The target is a DUF4417 domain-containing protein from a Clostridiales bacterium.

Target sequence: MNTILAKPKSAKKDVFNSFLVENATYDGEYEIPCLKTGESLPRKVITFSQCVGSKEFDSWVVFYEHDSAFERLWRNPQRYLSILKRFKGIISPDFSLYYDMPLCMQVWNIYKGRALAHWLQENGMDIIPNVRWSDERTFEAACSGIETGKTIAVGTHGCIKTAYGKKIFIEGFDYAINRLKPKNVVVYGRVPDRIFCLARMYRINILYFESKFGLSHKTEAN

Starting minibinder sequence: MTAFERSYRFLESRGISEEEQEEVFKAMTALFIKMAEDEEKASGMDSDEDFERAFKKVFREKYGR

Predicted structure:
């Protein structure tokens, strides 16, 4: 027998959390787990850190916060499953990407978010995929495994403060809407016309939330 | 009414086709990307005035020459 091993049994936790993707299919060069996107849209959102002690179950759980606030979901997803299932759904986890880190580490963080979302979906949760990128090297990986013509989510909160952040957000978002052709885009944060004008020209339905407990807002262009 | 809506309605009032309207907003997006490469210009990208200035520039270049 050679020394190359298949992944461990799904019932046992390993350092890769392989059980999250036991039944997954994959897409793209980097084999990103595929998600199915439901037809429901959030009316309210709550961050993962706030949801743990909350009774706001008509909310969708979001991960637009520091990675340290939700890394515990990666470390022990079974611990949080019963809590999360009480909520309407989730927007897939938003692990940070830094353009100056090795590409493989960035792709790994994309994979982690999708692996968690896939697993939660198999456990009955409604999912909207979060699209997160750093620079052009991650644009396609950020979109891999996501259905076209459906709903995606992006975060502008804290991402468009610097000149570089604005540039790369505009470029990556333009890539994403042309690649995925979504009918709806959920935005955590502001929706400035300079960034979203093409989405509005395409008549994409834009919903945005400006706080951890914010209600859905539609832009006047919708 | 947003700066986008004002620009959009202006184009409609001129009878400009939906295909050409898309070209205008693609040109504006390219301009915003270029502006974001300049730290001073990027700091001024957040206002309706900057959107409308970009719109007037693109419109003039496309239809006013």
């Amino acid at each position: 027998m050679n020394t190359i091993l298949a992944k461990p049994k799904s019932a046992k936790k390993d350092v890769f959390n392989s059980f999250l993707v036991e039944n997954a299919t994959y897409d793209g060069e980097y084999e990103i787990p595929c998600l199915k996107t439901g037809e429901s849209l959030p009316r309210k959102v709550i961050t993962f850190s706030q949801c743990v002690g909350s009774k706001e179950f008509d909310s969708w759980v979001v991960f637009y916060e520091h990675d340290s606030a939700f890394e515990r979901l990666w470390r022990n997803p079974q611990r949080y499953l019963s809590i999360l299932k009480r909520f309407k759904g989730i927007i897939s986890p938003d692990f940070s990407l830094y353009y100056d880190m090795p590409l493989c580490m960035q792709v790994w963080n994309i994979y982690k978010g999708r692996a968690l979302a896939h697993w939660l979906q198999e456990n009955g949760m409604d999912i909207i995929p979060n699209v997160r990128w750093s620079d052009e090297r991650t644009f396609e990986a950020a979109c891999s495994g996501i259905e076209t013509g459906k709903t995606i989510a992006v975060g502008t909160h804290g991402c468009i403060k610097t000149a570089y952040g604005k540039k790369i957000f505009i470029e990556g978002f333009d890539y994403a809407i042309n690649r995925l052709k979504p009918k709806n885009v959920v935005v955590y944060g502001r929706v400035p016309d300079r960034i979203f004008c093409l989405a509005r020209m395409y008549r994409i339905n834009i919903l945005y939330f400006e706080s951890k407990f914010g209600l859905s807002h539609k832009t006047e262009a919708n | 009414m947003t700066a986008f809506e004002r620009s959009y309605r202006f184009l409609e009032s001129r009878g400009i086709s939906e295909e050409e309207q898309e070209e205008v907003f693609k040109a504006m997006t390219a301009l915003f990307i270029k502006m974001a490469e300049d730290e001073e210009k990027a700091s001024g990208m957040d206002s309706d005035e900057d959107f409308e200035r970009a719109f007037k520039k693109v419109f003039r270049e496309k239809y006013g020459r």

All structures and outcomes here are computed rather than measured, so each statement about binding rests on how a predicted interface scores.

The first mutant combines p.Phe4Tyr and p.Phe51Leu, and predicted affinity falls sharply relative to the starting design. Binder Phe4, in helix 1, lies against target Asp193, Cys197, Arg200 and Met201, with a backbone hydrogen bond to Asp193. Binder Phe51, in helix 4, meets target Asp193, Arg194 and Cys197. The mutant has no reliable bound model. An added hydroxyl or a lost ring could disturb this shared patch, but the two effects cannot be separated.

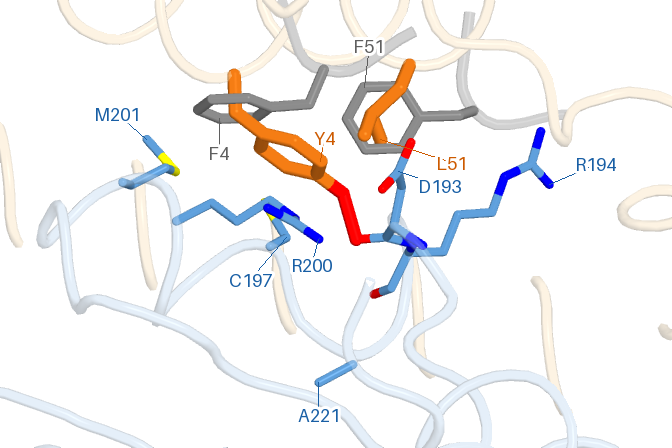
p.Phe4Tyr and p.Phe51Leu with target Asp193, Arg194, Cys197, Arg200 and Met201, with old side chains gray, new ones orange and target residues blue. The close-ups each come from a single predicted structure, whose polar contacts are dashed; the text counts only contacts that most of the models share.

With p.Phe4Ile and p.Phe25Met, predicted binding is much weaker than for the starting design, still the running best. Binder Phe25, in helix 2, covers target Cys197 and Met201, both also touched by binder Phe4. The replacements are hydrophobic, yet no dependable pose emerges, suggesting that ring shape matters at one or both positions.

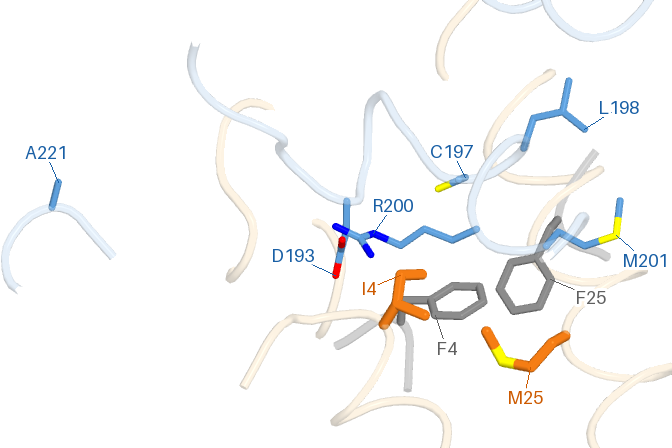
p.Phe4Ile and p.Phe25Met with target Asp193, Cys197, Leu198, Arg200 and Met201.

Pairing p.Phe25Met with p.Phe32Met is predicted to diminish binding greatly. Binder Phe32, further along helix 2, rests on target Arg194, whose long side chain offers a surface for a flat ring. Flexible methionines may support this helix less well than phenylalanines do, though the mutant's placement is too uncertain to show what is lost.

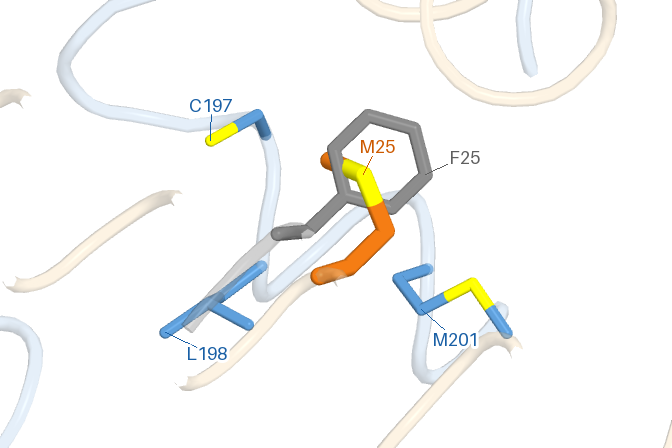
p.Phe25Met, laid onto the earlier design's pose, with target Cys197, Leu198 and Met201.

The mutant carrying p.Gly44Leu and p.Lys56Gln scores above the running best and replaces it. Neither binder position, in helices 3 and 4 respectively, keeps a steady contact with the target before or after. Nearby, binder Met45 gains packing against target Lys166, while binder Ala42 loses its backbone hydrogen bond to that lysine. Replacing a flexible glycine could steady helix 3, but neither change is tested alone.

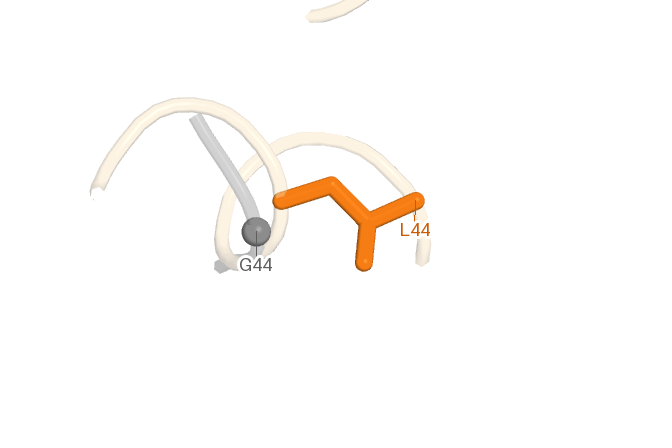
p.Gly44Leu, with no target residue close enough to be drawn.

Computed binding goes down steeply with p.Glu18Tyr and p.Phe51Glu, and the binder can no longer be placed with confidence. Binder Glu18, in helix 2, forms a salt bridge with target Arg203 that neutral tyrosine cannot reproduce. Glutamate at binder position 51 would exchange a packing ring for a negative charge near target Asp193. Either could account for the loss.

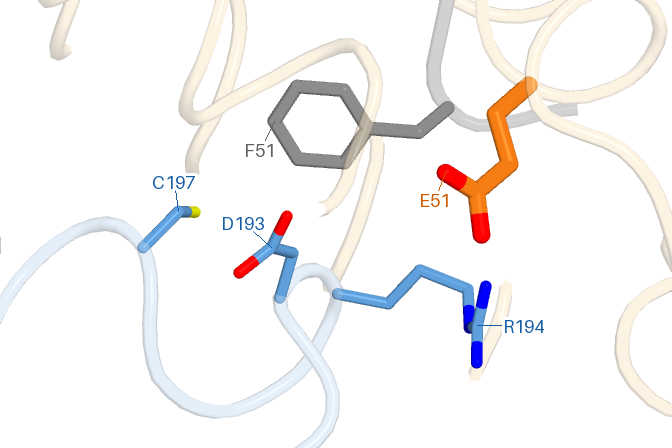
p.Phe51Glu, laid onto the earlier design's pose, with target Asp193, Arg194 and Cys197.

On its own, p.Lys41Glu leaves predicted affinity about level, and the running best stands. This helix 3 position has no lasting contact with the target under either charge. Binder Ala42 recovers its backbone hydrogen bond to target Lys166, with no evident benefit.

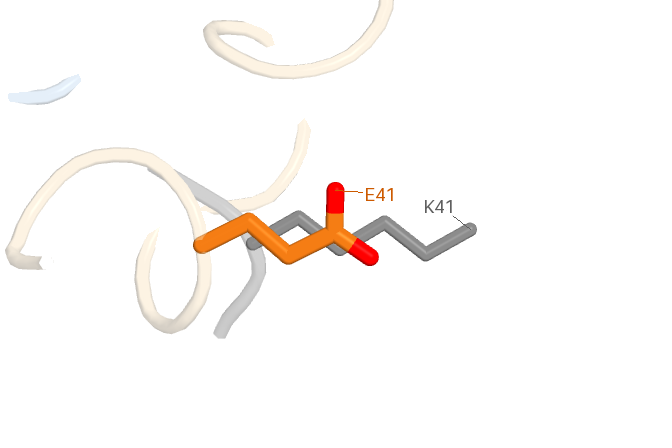
p.Lys41Glu, with no target residue within drawing range.

The combination of p.Phe4Asn and p.Phe51Ile scores far below the running best and yields no trustworthy pose. Small, polar asparagine is unlikely to cover target Cys197 and Met201 as binder Phe4 does, and branched isoleucine lacks the flat face that binder Phe51 presents to target Asp193, Arg194 and Cys197. Their separate costs are unknown.

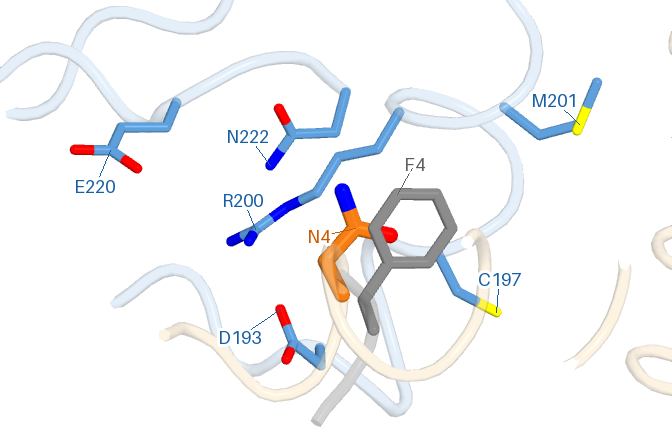
p.Phe4Asn, laid onto the earlier design's pose, with target Asp193, Cys197, Arg200 and Met201.

Predicted binding is far weaker with p.Phe4Gln and p.Ala36Val, and the modelled arrangement is unreliable. Binder Ala36, in helix 2, fits against target Lys166 and Lys167, where valine would add bulk and favor a helix less. Glutamine, meanwhile, removes the ring at binder position 4. Tyrosine, isoleucine, asparagine and glutamine there all accompany large losses, consistent with a preference for phenylalanine, although each comes with a second change.

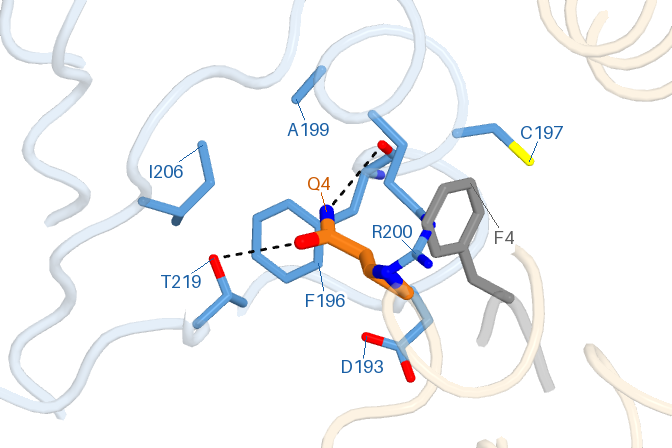
p.Phe4Gln with target Asp193, Phe196, Cys197 and Arg200.

Predicted affinity rises with p.Met28Leu, which joins the running best. Neither side chain at this helix 2 position touches the target consistently. Elsewhere, binder Ala42 gains a backbone hydrogen bond to target Lys166 and binder Asp46 a salt bridge with target Arg194, while the backbones of binder Met45 and Ser47 lose hydrogen bonds to that arginine. Leucine may act indirectly by adjusting the binder's internal packing.

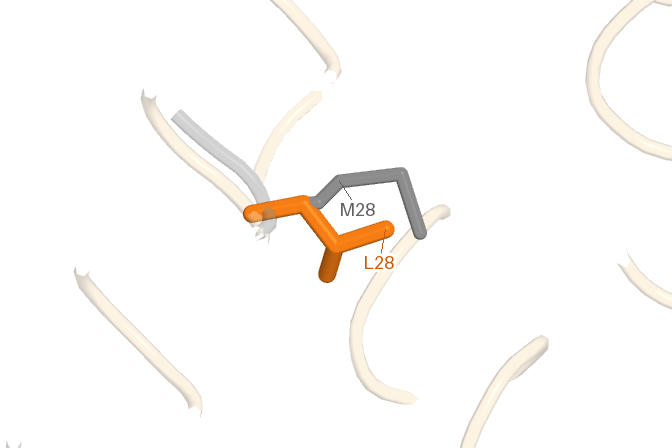
p.Met28Leu, with no target residue near enough to appear.

The change p.Phe59Tyr is predicted to boost binding and is carried forward. It adds a hydroxyl to a ring in binder helix 4 that makes no steady contact with the target in either form. No interface contact is gained or lost, so the contacts do not explain the improvement.

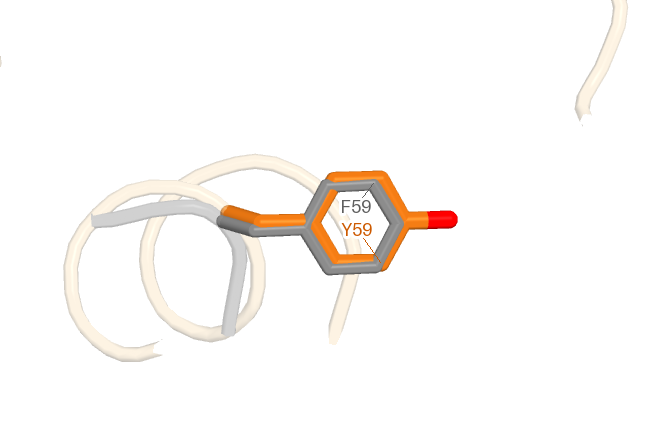
p.Phe59Tyr, with no target residue close enough to be shown.

With p.Lys26Phe, computed binding goes down sharply and no credible pose remains. Binder Lys26, in helix 2, leans on target Leu198. Lysine can pack through its hydrocarbon stem while leaving its charged tip in water, so this site may suit a slender, partly polar side chain better than a rigid ring.

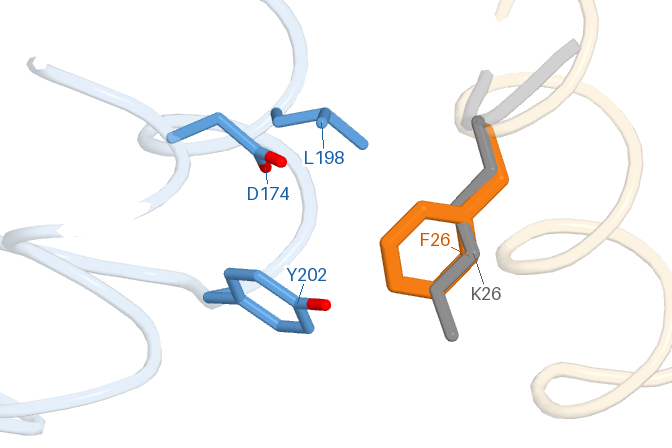
p.Lys26Phe with target Asp174, Leu198 and Tyr202.

The p.Thr29Leu mutant scores about the same as the running best and is not retained. Binder Thr29, in helix 2, touches target Leu198, whereas leucine also reaches target Ile170 and Cys197. Binder Phe25 gains contact with target Leu198, and binder Ala36 loses contact with target Lys166. There is apparently room for a larger hydrophobic residue, but the broader packing brings no net predicted gain.

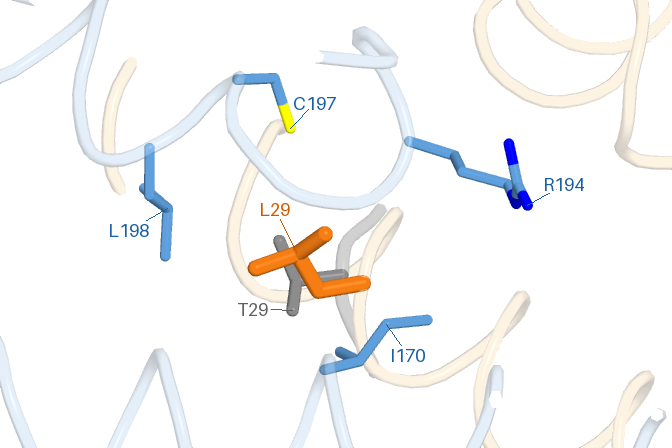
p.Thr29Leu with target Ile170, Arg194, Cys197 and Leu198.

Predicted affinity falls heavily with p.Ile33Arg, leaving the binder's placement uncertain. Binder Ile33, in helix 2, nestles against target Lys167, Ile170 and Glu171. Although arginine might pair with the glutamate, it would also bring a long, charged side chain beside the lysine and isoleucine. The result suggests that compact nonpolar packing matters more here than a possible salt bridge.

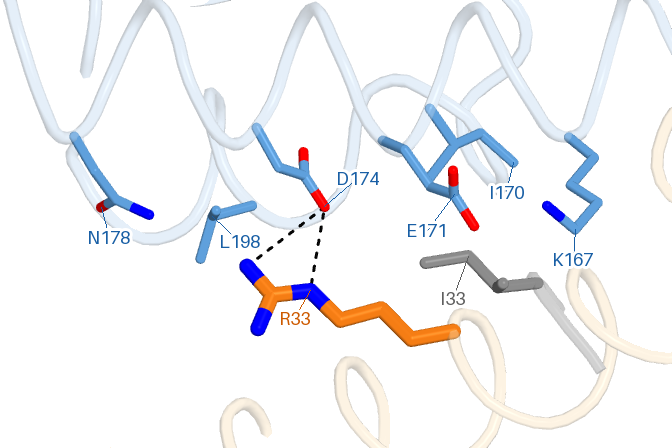
p.Ile33Arg with target Lys167, Ile170, Glu171, Asp174 and Leu198.

The change p.Asp38Leu is predicted to diminish binding severely, and no well-defined complex results. Binder Asp38, in the loop between helices 2 and 3, only grazes target Ala163, which hardly explains so large an effect. Aspartate often stabilizes turns and helix starts by hydrogen bonding to the backbone, a role leucine could not fill.

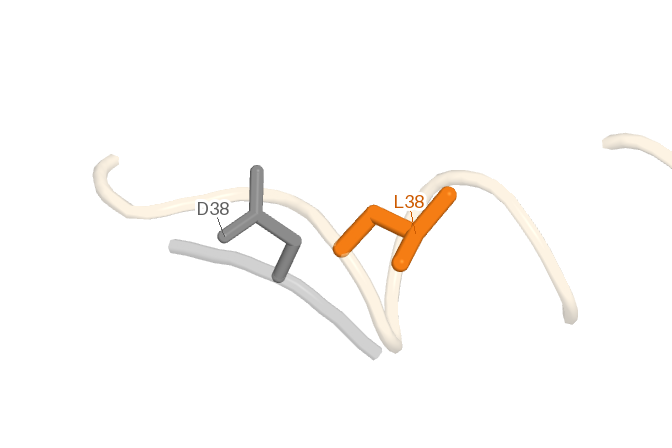
p.Asp38Leu, with no target residue within drawing range.

The p.Ser43Gln mutant scores below the running best. Binder Ser43, in helix 3, brushes target Lys166, but glutamine keeps no steady contact despite its greater length. Binder Ala36 also loses its packing against that lysine. The larger residue may shift this corner of the binder, although the same Ala36 contact is lost without penalty in p.Thr29Leu.

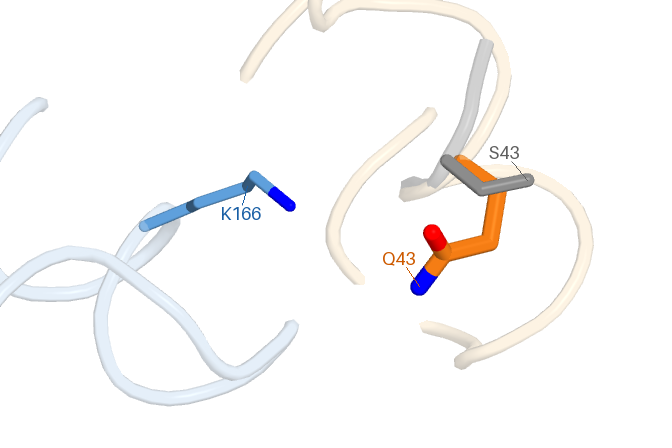
p.Ser43Gln with target Lys166.

Together, p.Ile33Tyr and p.Ala36Val make predicted binding much weaker, with no reliable pose. Both enlarge binder side chains that face target Lys167, with Ile33 also meeting target Ile170 and Glu171, and Ala36 meeting target Lys166. Crowding between the helices is plausible. It would fit the losses with Arg33 and the earlier Val36 mutant, though neither of the present changes is isolated.

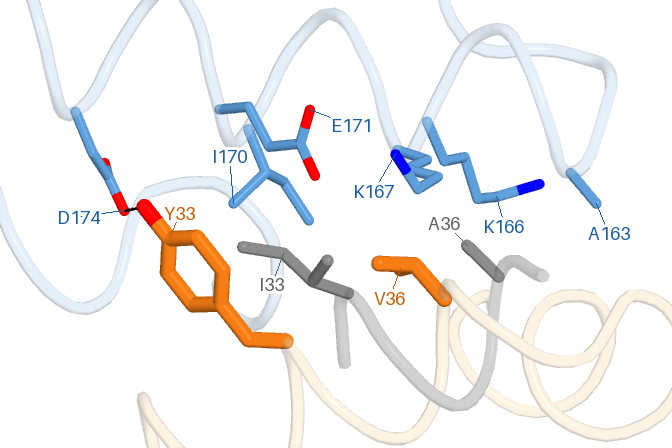
p.Ile33Tyr and p.Ala36Val with target Ala163, Lys166, Lys167, Ile170 and Glu171.

Computed binding goes down a long way with p.Lys26Leu and p.Phe32Trp. Binder Leu26 still meets target Leu198, and binder Trp32 still rests on target Arg194, so the contacts leave the drop unexplained. As with Phe26, losing the lysine's charge or flexibility may be costly, but the bulkier tryptophan could equally be responsible.

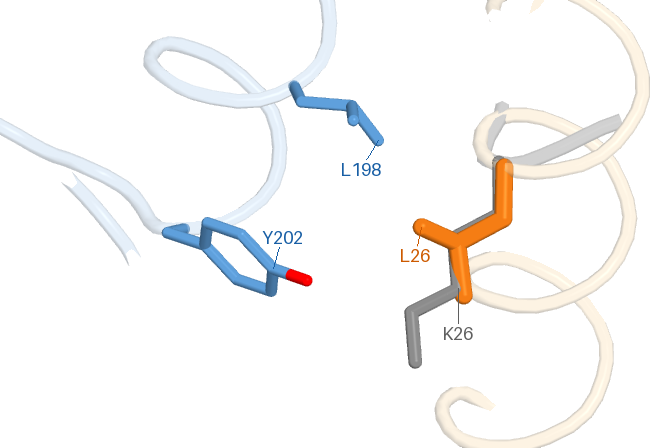
p.Lys26Leu with target Leu198 and Tyr202.

With p.Tyr8Lys and p.Lys41Glu, predicted affinity rises, and both changes are kept. Binder Tyr8, in helix 1, lies on target Met201 and hydrogen bonds to target Arg203. Lysine preserves the packing but places a like charge near the arginine, and binder Glu22 loses its hydrogen bond to target Tyr202. Binder Glu41 again has no steady target contact. Its neutral result on an earlier background points tentatively to Lys8 or to the combination, but the contacts do not explain the gain.

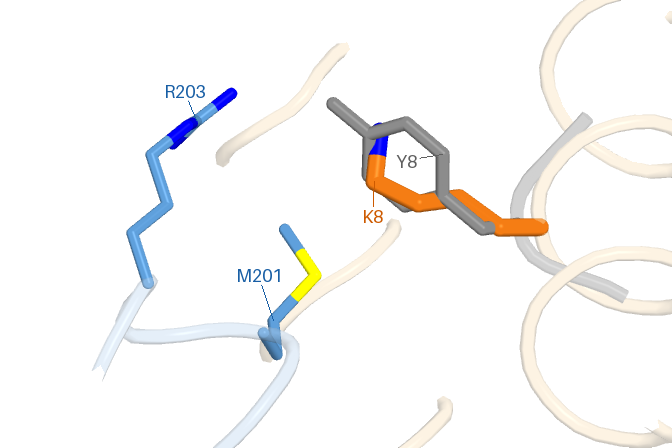
p.Tyr8Lys with target Met201 and Arg203.

This mutant is the overall best, carrying p.Tyr8Lys, p.Met28Leu, p.Lys41Glu, p.Gly44Leu, p.Lys56Gln and p.Phe59Tyr. Its interface is modelled with confidence, and its predicted binding is far stronger than that of the starting design.

Final sequence: MTAFERSKRFLESRGISEEEQEEVFKALTALFIKMAEDEEEASLMDSDEDFERAFQKVYREKYGR

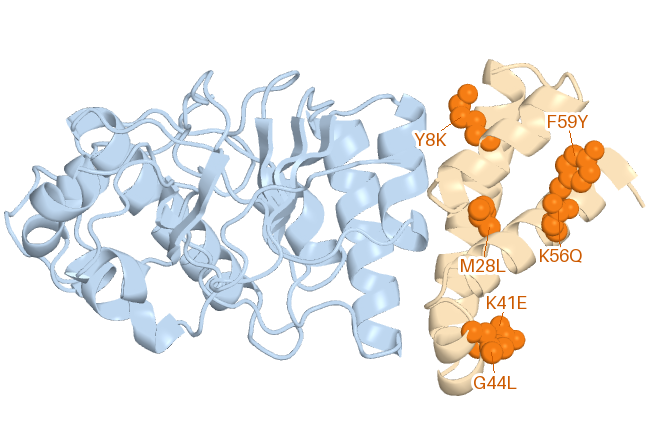
The whole final complex, with the target pale blue, the binder pale orange and side chains that differ from the start as orange spheres.

The predictions favor a binder that covers the helical target surface from Asp193 to Met201 with phenylalanines. Binder Phe4 and Phe25 share target Cys197 and Met201, while binder Phe32 and Phe51 lie against target Arg194. The case for each ring comes only from paired changes. Against the target helix bearing Lys166, Lys167 and Ile170, compact nonpolar residues appear preferable, namely binder Ile33 and, less certainly, Ala36. Beside target Leu198, binder position 26 does best as lysine, while position 29 accepts threonine or leucine.

Polar contacts surround this packing. Binder Glu18 pairs with target Arg203, and binder Asp46 with target Lys166 and Arg194, although neither acid is tested alone. Backbone hydrogen bonds link binder Ala3 and Phe4 to target Asp193, binder Ala42 to target Lys166, and binder Met45 to target Arg194. Binder Asp38 and the small Ser43 are also worth preserving, despite their marginal contacts.

The predictions argue against replacing the interface phenylalanines, putting long or bulky residues at binder position 33, or making positions 26 and 38 hydrophobic. Apart from Lys8, every retained change lies at a position without steady target contact. The favored approach is therefore to keep the central packing intact and refine the helices that support it.